Researcher: The binder covers a patch of strands and loops on a zinc-finger domain-containing transcription factor from the Nitrospinae/Tectomicrobia group.

The target is MTADERRLLCPTCGMMIPIPDGTRPGDMFECPNCAGIMLRLGEKNGEEVLLPVQMISCPSCGERIPIDEETPVGTAVRHDGVDYVLTKEFGAFALEAV

The starting nanobody is QVQLVESGGGLVQAGGSLRLSCAASGSLSNLLSAGWYRQAPGKQRELVAVIYGNGNTEYADSVEGRSTISSDNAKNTVYLQLSSLKPEDTAVYYCNAYDRDDANSYSYNEYWGQGTQVTVSS

In silico complex, binder last:
């Protein structure tokens, strides 16, 4: 680890992950240790944390939508002009049209 | 509820050694990592060393080759051995740990100690 390297815990794999230079609050990046796992730079109690993100497909257009793991079931999501409600089955998020 | 308590800090001459200890008041059932950070006056807190639940370790370049992090799981204690100490190592050293409530969950707990002062004189 270099002296200027910032590291935060990946909640998925438990490794201390280097944060890319220039990363801003809200940005996403892939965990370099867990292939395919997306993380968002967030904040809890005034401190930076990494938050796991599910990538799900929009039912109407097929575009991949990032949904933070902590997003409550029942949250309203609008995408491609359609209103959805977030649901969760067997750990996986889905969007249901309203 | 887990509390972390550091000990082993103090005043030491350059070239000397110290062993820092971090004792947890309770069991960490699914340890993700335990580590040591340090903060010198006017500087940002930096990660010094980390030991993971699988026993792997990582070190800051500034202490590589002259530090060893280890754990005694039976005592819920993590150690940092520092040798060849330099005045630049003067800082408050903080222990932290992350554990997971459930091995099948992304939820985790973060614990910090109150810190122990290490002062290295020339």
């Amino acid at each position: 680890m270099t002296a200027d390297e910032r590291r935060l815990l990946c909640p998925t794999c438990g490794m201390m992950i280097p944060i890319p230079d220039g990363t801003r609050p809200g940005d996403m990046f892939e965990c370099p240790n867990c292939a395919g796992i997306m993380l968002r730079l967030g904040e809890k109690n005034g401190e930076e944390v990494l938050l796991p993100v599910q990538m799900i497909s929009c039912p109407s257009c097929g575009e991949r939508i990032p949904i933070d793991e902590e997003t409550p079931v029942g949250t309203a999501v609008r995408h491609d002009g359609v209103d959805y409600v977030l649901t969760k089955e067997f750990g996986a998020f889905a969007l249901e049209a309203v | 509820q887990v509390q972390l308590v550091e000990s082993g800090g103090g005043l030491v001459q350059a070239g000397g050694s110290l062993r820092l200890s971090c004792a947890a008041s309770g069991s960490l059932s699914n340890l993700l990592s335990a580590g040591w950070y340090r903060q010198a006056p006017g500087k940002q807190r930096e990660l010094v060393a980390v030991i993971y639940g699988n026993g792997n370790t990582e070190y800051a370049d500034s202490v590589e080759g002259r530090s060893t992090i280890s754990s005694d799981n039976a005592k819920n204690t993590v150690y940092l051995q520092l040798s060849s100490l330099k005045p630049e190592d003067t800082a408050v050293y903080y222990c932290n740990a992350y554990d997971r409530d459930d091995a099948n969950s992304y939820s985790y707990n973060e614990y910090w100690g109150q810190g122990t002062q290490v002062t290295v004189s020339s």

Modeller: Every structure and outcome here is computed rather than measured, with each replacement judged from a predicted interface. Numbering runs sequentially along each chain, not by an antibody scheme. Each trial alters the nanobody's best sequence so far, the parent sequence.

Researcher: What do S33V in CDR1 and Y108W in CDR3 do together?

Modeller: They are predicted to diminish binding. S33 grazes target L9, G14 and M16, while Y108 rests against target L9 and P11. The variant has no reliable placement. Either larger side chain might crowd this patch, but their effects cannot be separated.

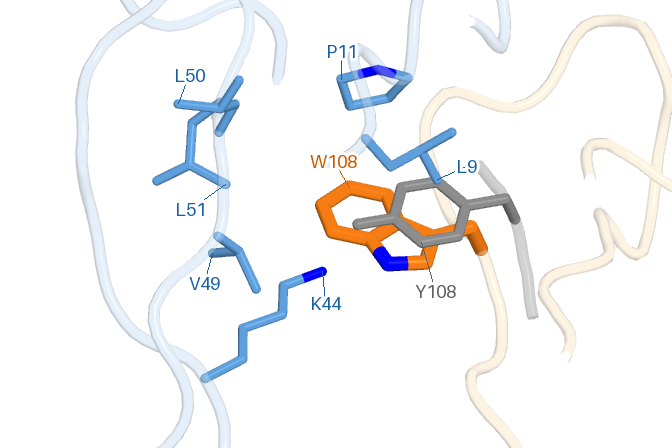
Y108W is shown near target L9, P11 and V49, with the old side chain gray, the new one orange and target residues blue. These views use one predicted model apiece and draw its polar contacts as dashes; only those that persist from model to model count as bonds in the text.

Researcher: And E58Y, in CDR2?

Modeller: It is expected to reduce affinity sharply. E58 forms a salt bridge with target R7, which neutral tyrosine cannot reproduce, and no convincing complex emerges.

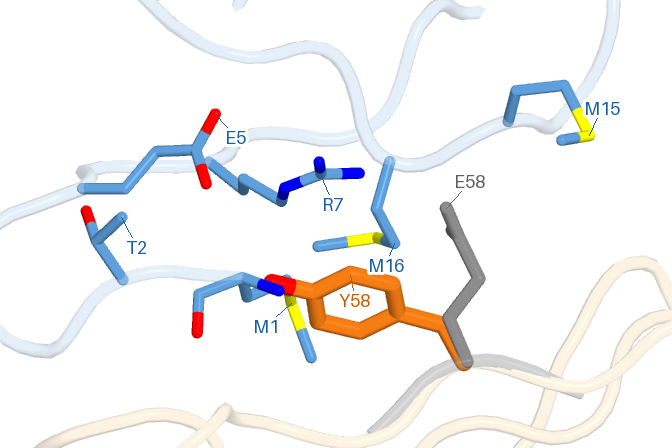
E58Y is shown with target M1, R7 and M15.

Researcher: What about its neighbor, Y59I?

Modeller: Predicted binding is about unchanged, so the parent sequence stays. Y59 shares a backbone hydrogen bond with target M1, which isoleucine only brushes. Binder D61 also loses a hydrogen bond to M1, while binder A60 gains contact with it. The tyrosine ring seems dispensable.

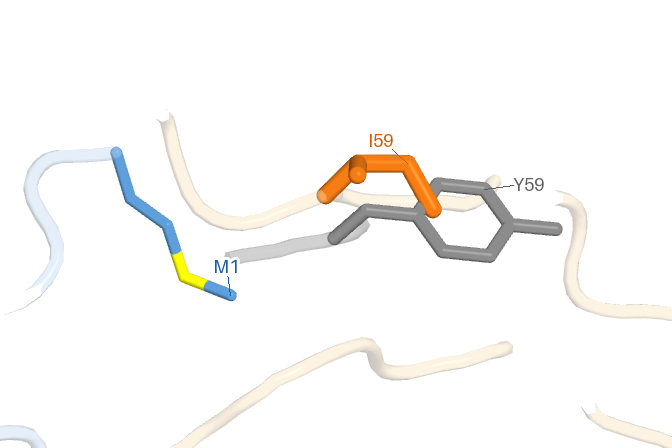
Y59I is shown beside target M1.

Researcher: How does Y98V fare in CDR3?

Modeller: That variant is far less likely to bind, by the model. Y98 lies against target L9, and with valine the pose becomes uncertain. The short side chain probably cannot reach that hydrophobic surface.

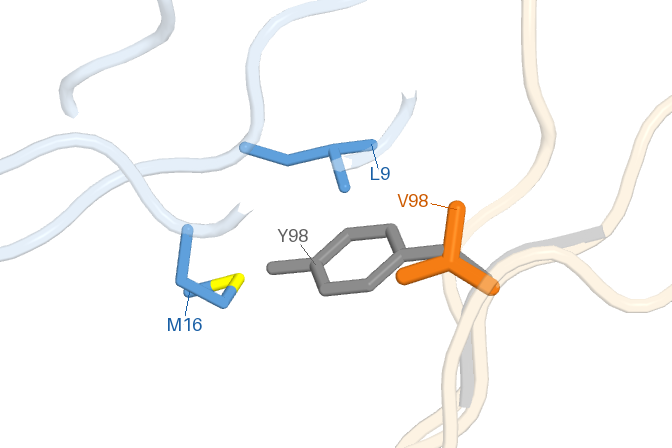
Y98V is shown with target L9 and M16.

Researcher: What happens with E58N?

Modeller: It is predicted to diminish binding greatly. Asparagine is polar but cannot form the salt bridge to target R7, and no dependable pose results. With both a small and a large neutral residue faring poorly, this parent sequence seems to rely on the charge.

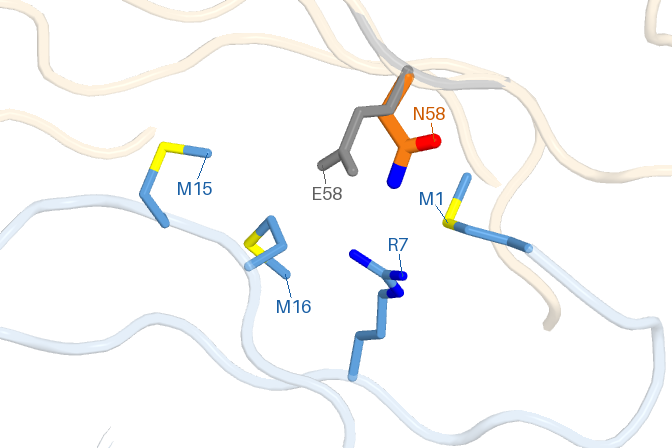
E58N is shown near target R7, M15 and M16.

Researcher: And E58Y combined with R100W in CDR3?

Modeller: Expected affinity falls steeply, and the binder has no clear placement. The pair removes E58's bridge to target R7 and the arginine that hydrogen bonds to the backbone of target P11 and T12. E58Y is so costly alone that this says little about R100W.

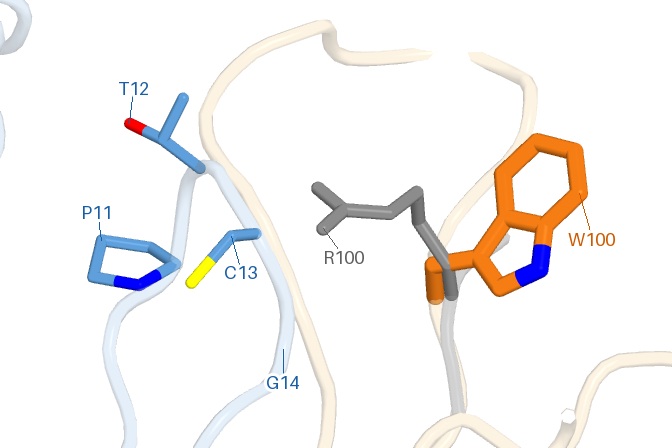
R100W is shown beside target P11, T12 and G14.

Researcher: What about Y106N with E110I, both in CDR3?

Modeller: Together they are predicted to boost binding, and both enter the parent sequence. Y106 lies against target T12, P52 and E69, whereas asparagine touches and hydrogen bonds to E69. E110 sits near the like charge of target E47, whereas isoleucine nestles against E47 and V49. Relief of that repulsion is plausible, though neither replacement is isolated.

Elsewhere, binder Y98 reaches target M16, D101 bridges to target K44, and Y108 hydrogen bonds to target L9's backbone. Some contacts disappear, including E58's bridge to R7, so that bridge is not needed in every design.

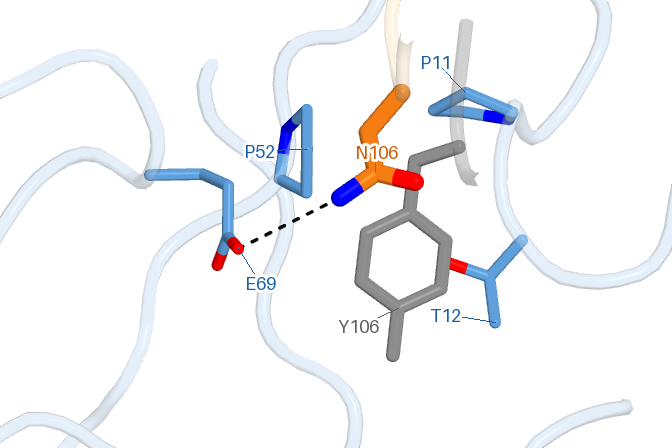
Y106N is shown with target T12, P52 and E69.

Researcher: What does I110Y do from there?

Modeller: It is expected to reduce affinity greatly. Isoleucine's fit against target E47 and V49 gives way to an unsettled pose, perhaps because the ring is too bulky beside that strand.

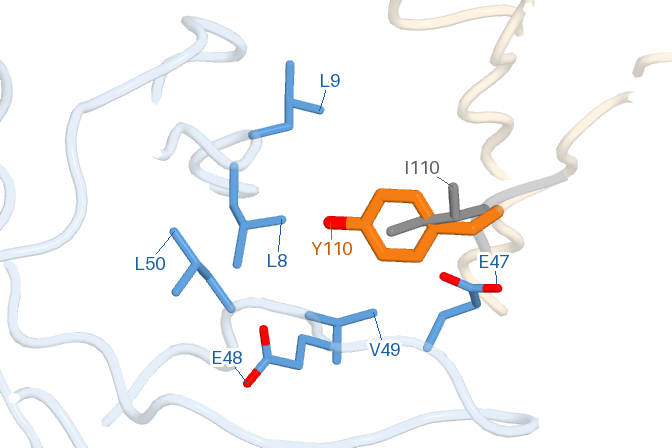
I110Y is shown near target L9, E47 and V49.

Researcher: And N106S?

Modeller: By the model, this variant is more likely to bind, and it becomes the parent sequence. Serine gives up asparagine's hydrogen bond to target E69 but touches both E69 and P52. Contact with the proline may matter more than that bond.

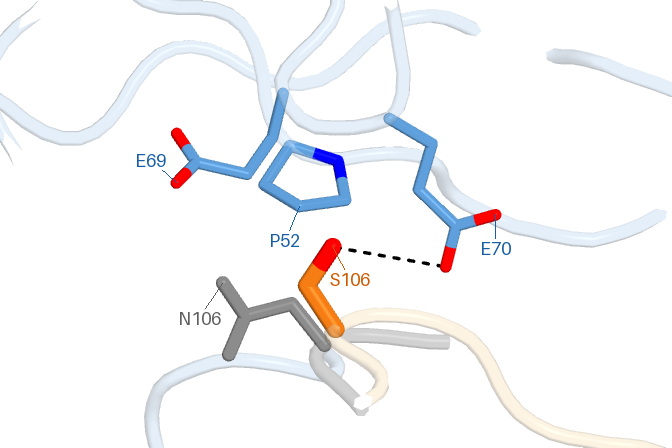
N106S is shown with target P52, E69 and E70.

Researcher: How about Y98I with N109R, also in CDR3?

Modeller: The pair is predicted to diminish binding severely, leaving no trustworthy pose. Y98 covers target L9 and M16, while N109 skims target K44 and N45. Losing the ring could hurt, as with valine, and so could placing arginine near a lysine.

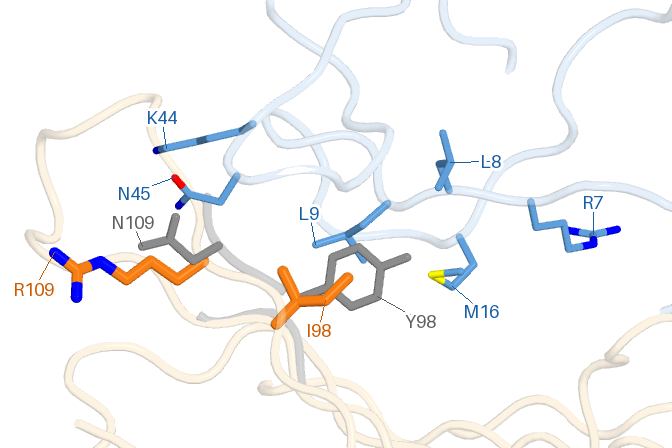
Y98I and N109R are shown with target L9, M16, K44 and N45.

Researcher: What about L32Y in CDR1 with D101Y in CDR3?

Modeller: The variant is much less likely to bind, by the model. L32 leans on target L9, while D101 has no consistent partner in this parent sequence. The new complex is too uncertain to show which tyrosine is responsible.

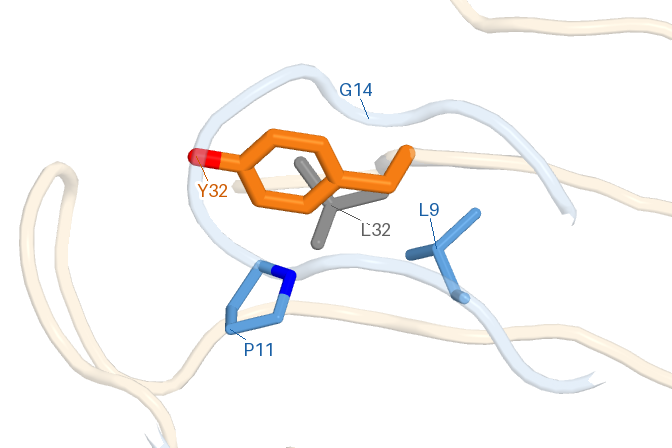
L32Y is shown beside target L9, P11 and G14.

Researcher: And S105P with S106Y?

Modeller: They are expected to enhance affinity, and both are carried forward. Tyrosine keeps serine's contacts with target P52 and E69, adds E70 and hydrogen bonds to target K88. Binder N104 gains a hydrogen bond to E70, while I110 loses touch with target V49. Position 105 makes no lasting contact either way. Proline may stiffen the loop and position the restored tyrosine, but its share is unknown.

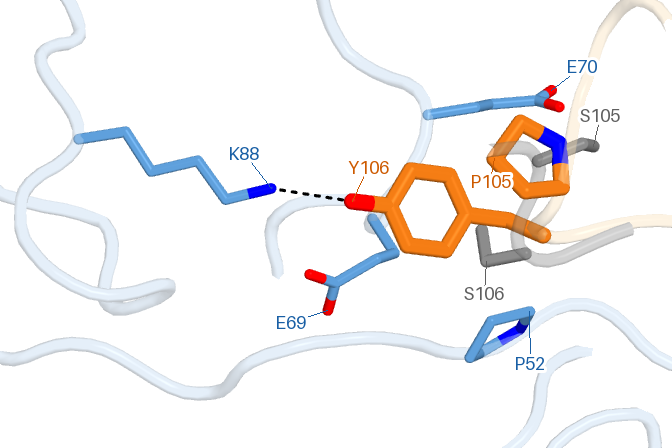
S106Y and S105P are shown with target P52, E69, E70 and K88.

Researcher: What does R100W do alone?

Modeller: It is predicted to diminish binding substantially. Arginine hydrogen bonds to the backbone of target P11, whereas tryptophan finds no stable contact. A long, flexible donor seems better suited to reaching that loop.

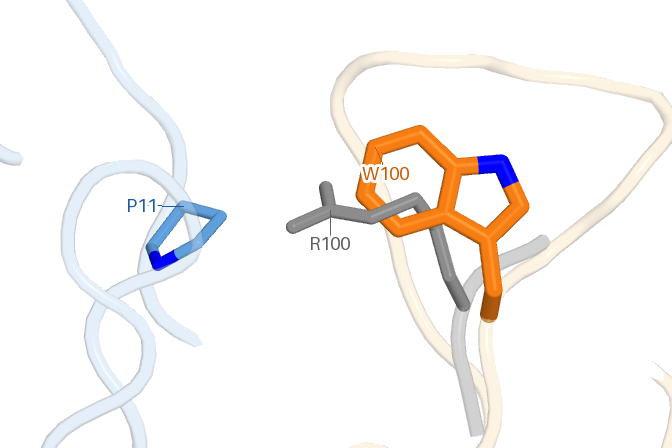
R100W is shown beside target P11.

Researcher: What about Y106P with S107D?

Modeller: Expected affinity drops sharply. Proline loses tyrosine's hold on target P52, E69, E70 and K88. Aspartate turns serine's hydrogen bond with target K44 into a salt bridge, but sits near negatively charged target E70, and binder D101 loses its own bridge to K44. The new charge pair may merely displace an existing one.

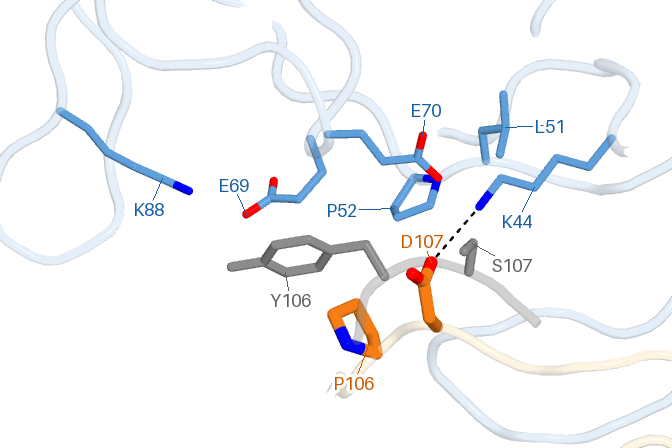
Y106P and S107D are shown with target K44, P52, E70 and K88.

Researcher: And Y106P by itself?

Modeller: It is predicted to diminish binding, though less than the pair. Of tyrosine's partners, proline keeps only target E69, and binder N104 loses its bond to target E70. This suggests that the tyrosine contributes and that S107D adds a cost of its own alongside proline.

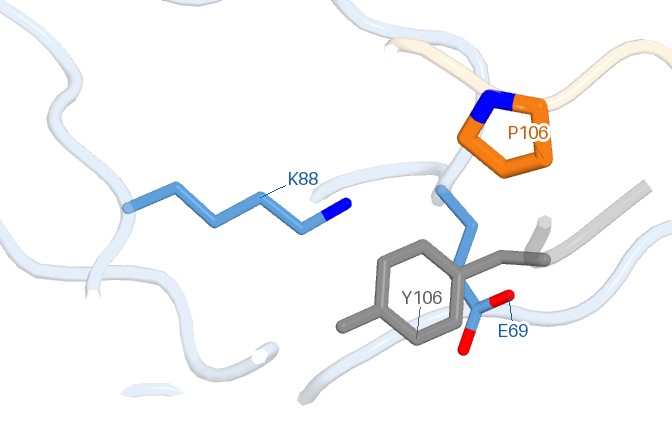
Y106P is shown with target E69 and K88.

Researcher: How does S33R fare?

Modeller: By the model, it makes the nanobody far less likely to bind. Serine lightly touches target L9 and M16, and arginine yields no credible pose. A long, charged side chain probably suits these hydrophobic neighbors poorly.

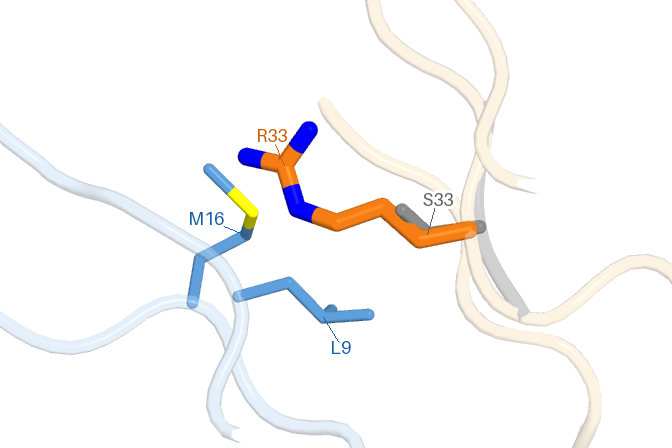
S33R is shown near target L9 and M16.

Researcher: What about I110W?

Modeller: It is expected to reduce affinity markedly. Isoleucine rests on target E47, while tryptophan leaves the placement in doubt. As with tyrosine, aromatic bulk is the likely problem.

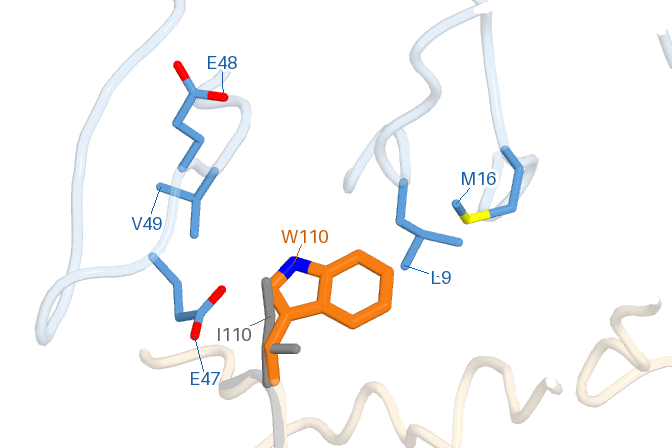
I110W is shown with target L9, E47 and V49.

Researcher: And L32N with I110L?

Modeller: Predicted binding diminishes greatly, with no well-defined complex. Asparagine puts a polar group where leucine meets target L9, and leucine reshapes the side chain against target E47. Either could be responsible, so I110L alone remains an open question.

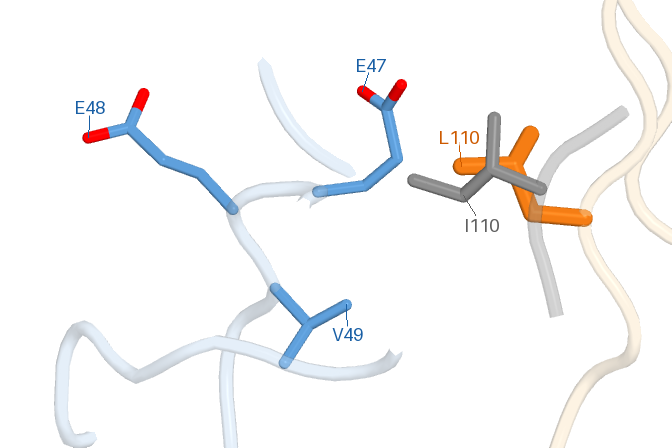
I110L is shown beside target E47, E48 and V49.

Researcher: Which design is best overall?

Modeller: The one carrying S105P and E110I, with position 106 back at tyrosine. It is far more likely to bind than the start, by the model, although its predicted interface is only moderately confident.

Its sequence is QVQLVESGGGLVQAGGSLRLSCAASGSLSNLLSAGWYRQAPGKQRELVAVIYGNGNTEYADSVEGRSTISSDNAKNTVYLQLSSLKPEDTAVYYCNAYDRDDANPYSYNIYWGQGTQVTVSS

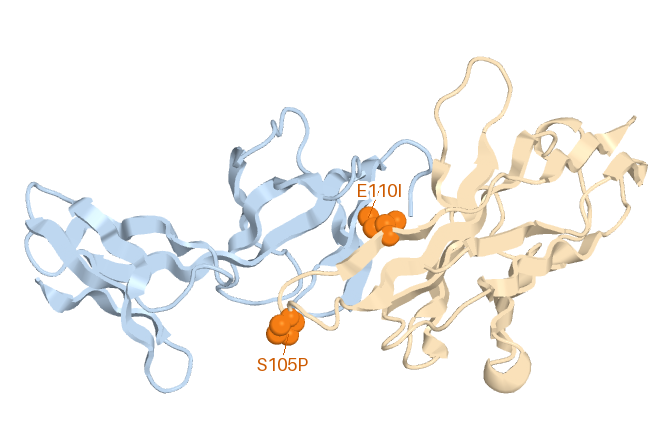
The whole final complex shows the target in pale blue, the binder in pale orange and side chains differing from the start as orange spheres.

Researcher: So what does this target want from a binder?

Modeller: The predictions favor hydrophobic and aromatic cover for target L9, P11 and M16, supplied by binder L32, Y52, Y98 and Y108, with a small residue at 33. They favor arginine at 100 for the target's P11 backbone and isoleucine at 110 beside target E47. Tyrosine at 106, preceded by proline, reaches target P52, E69, E70 and K88, while binder D101 and S107 engage target K44. Glutamate is worth keeping at 58, though it ends up against target M1 rather than R7.

The predictions disfavor shortening Y98, aromatic rings at 110, tryptophan at 100, arginine at 33, and proline at 106, especially with aspartate at 107.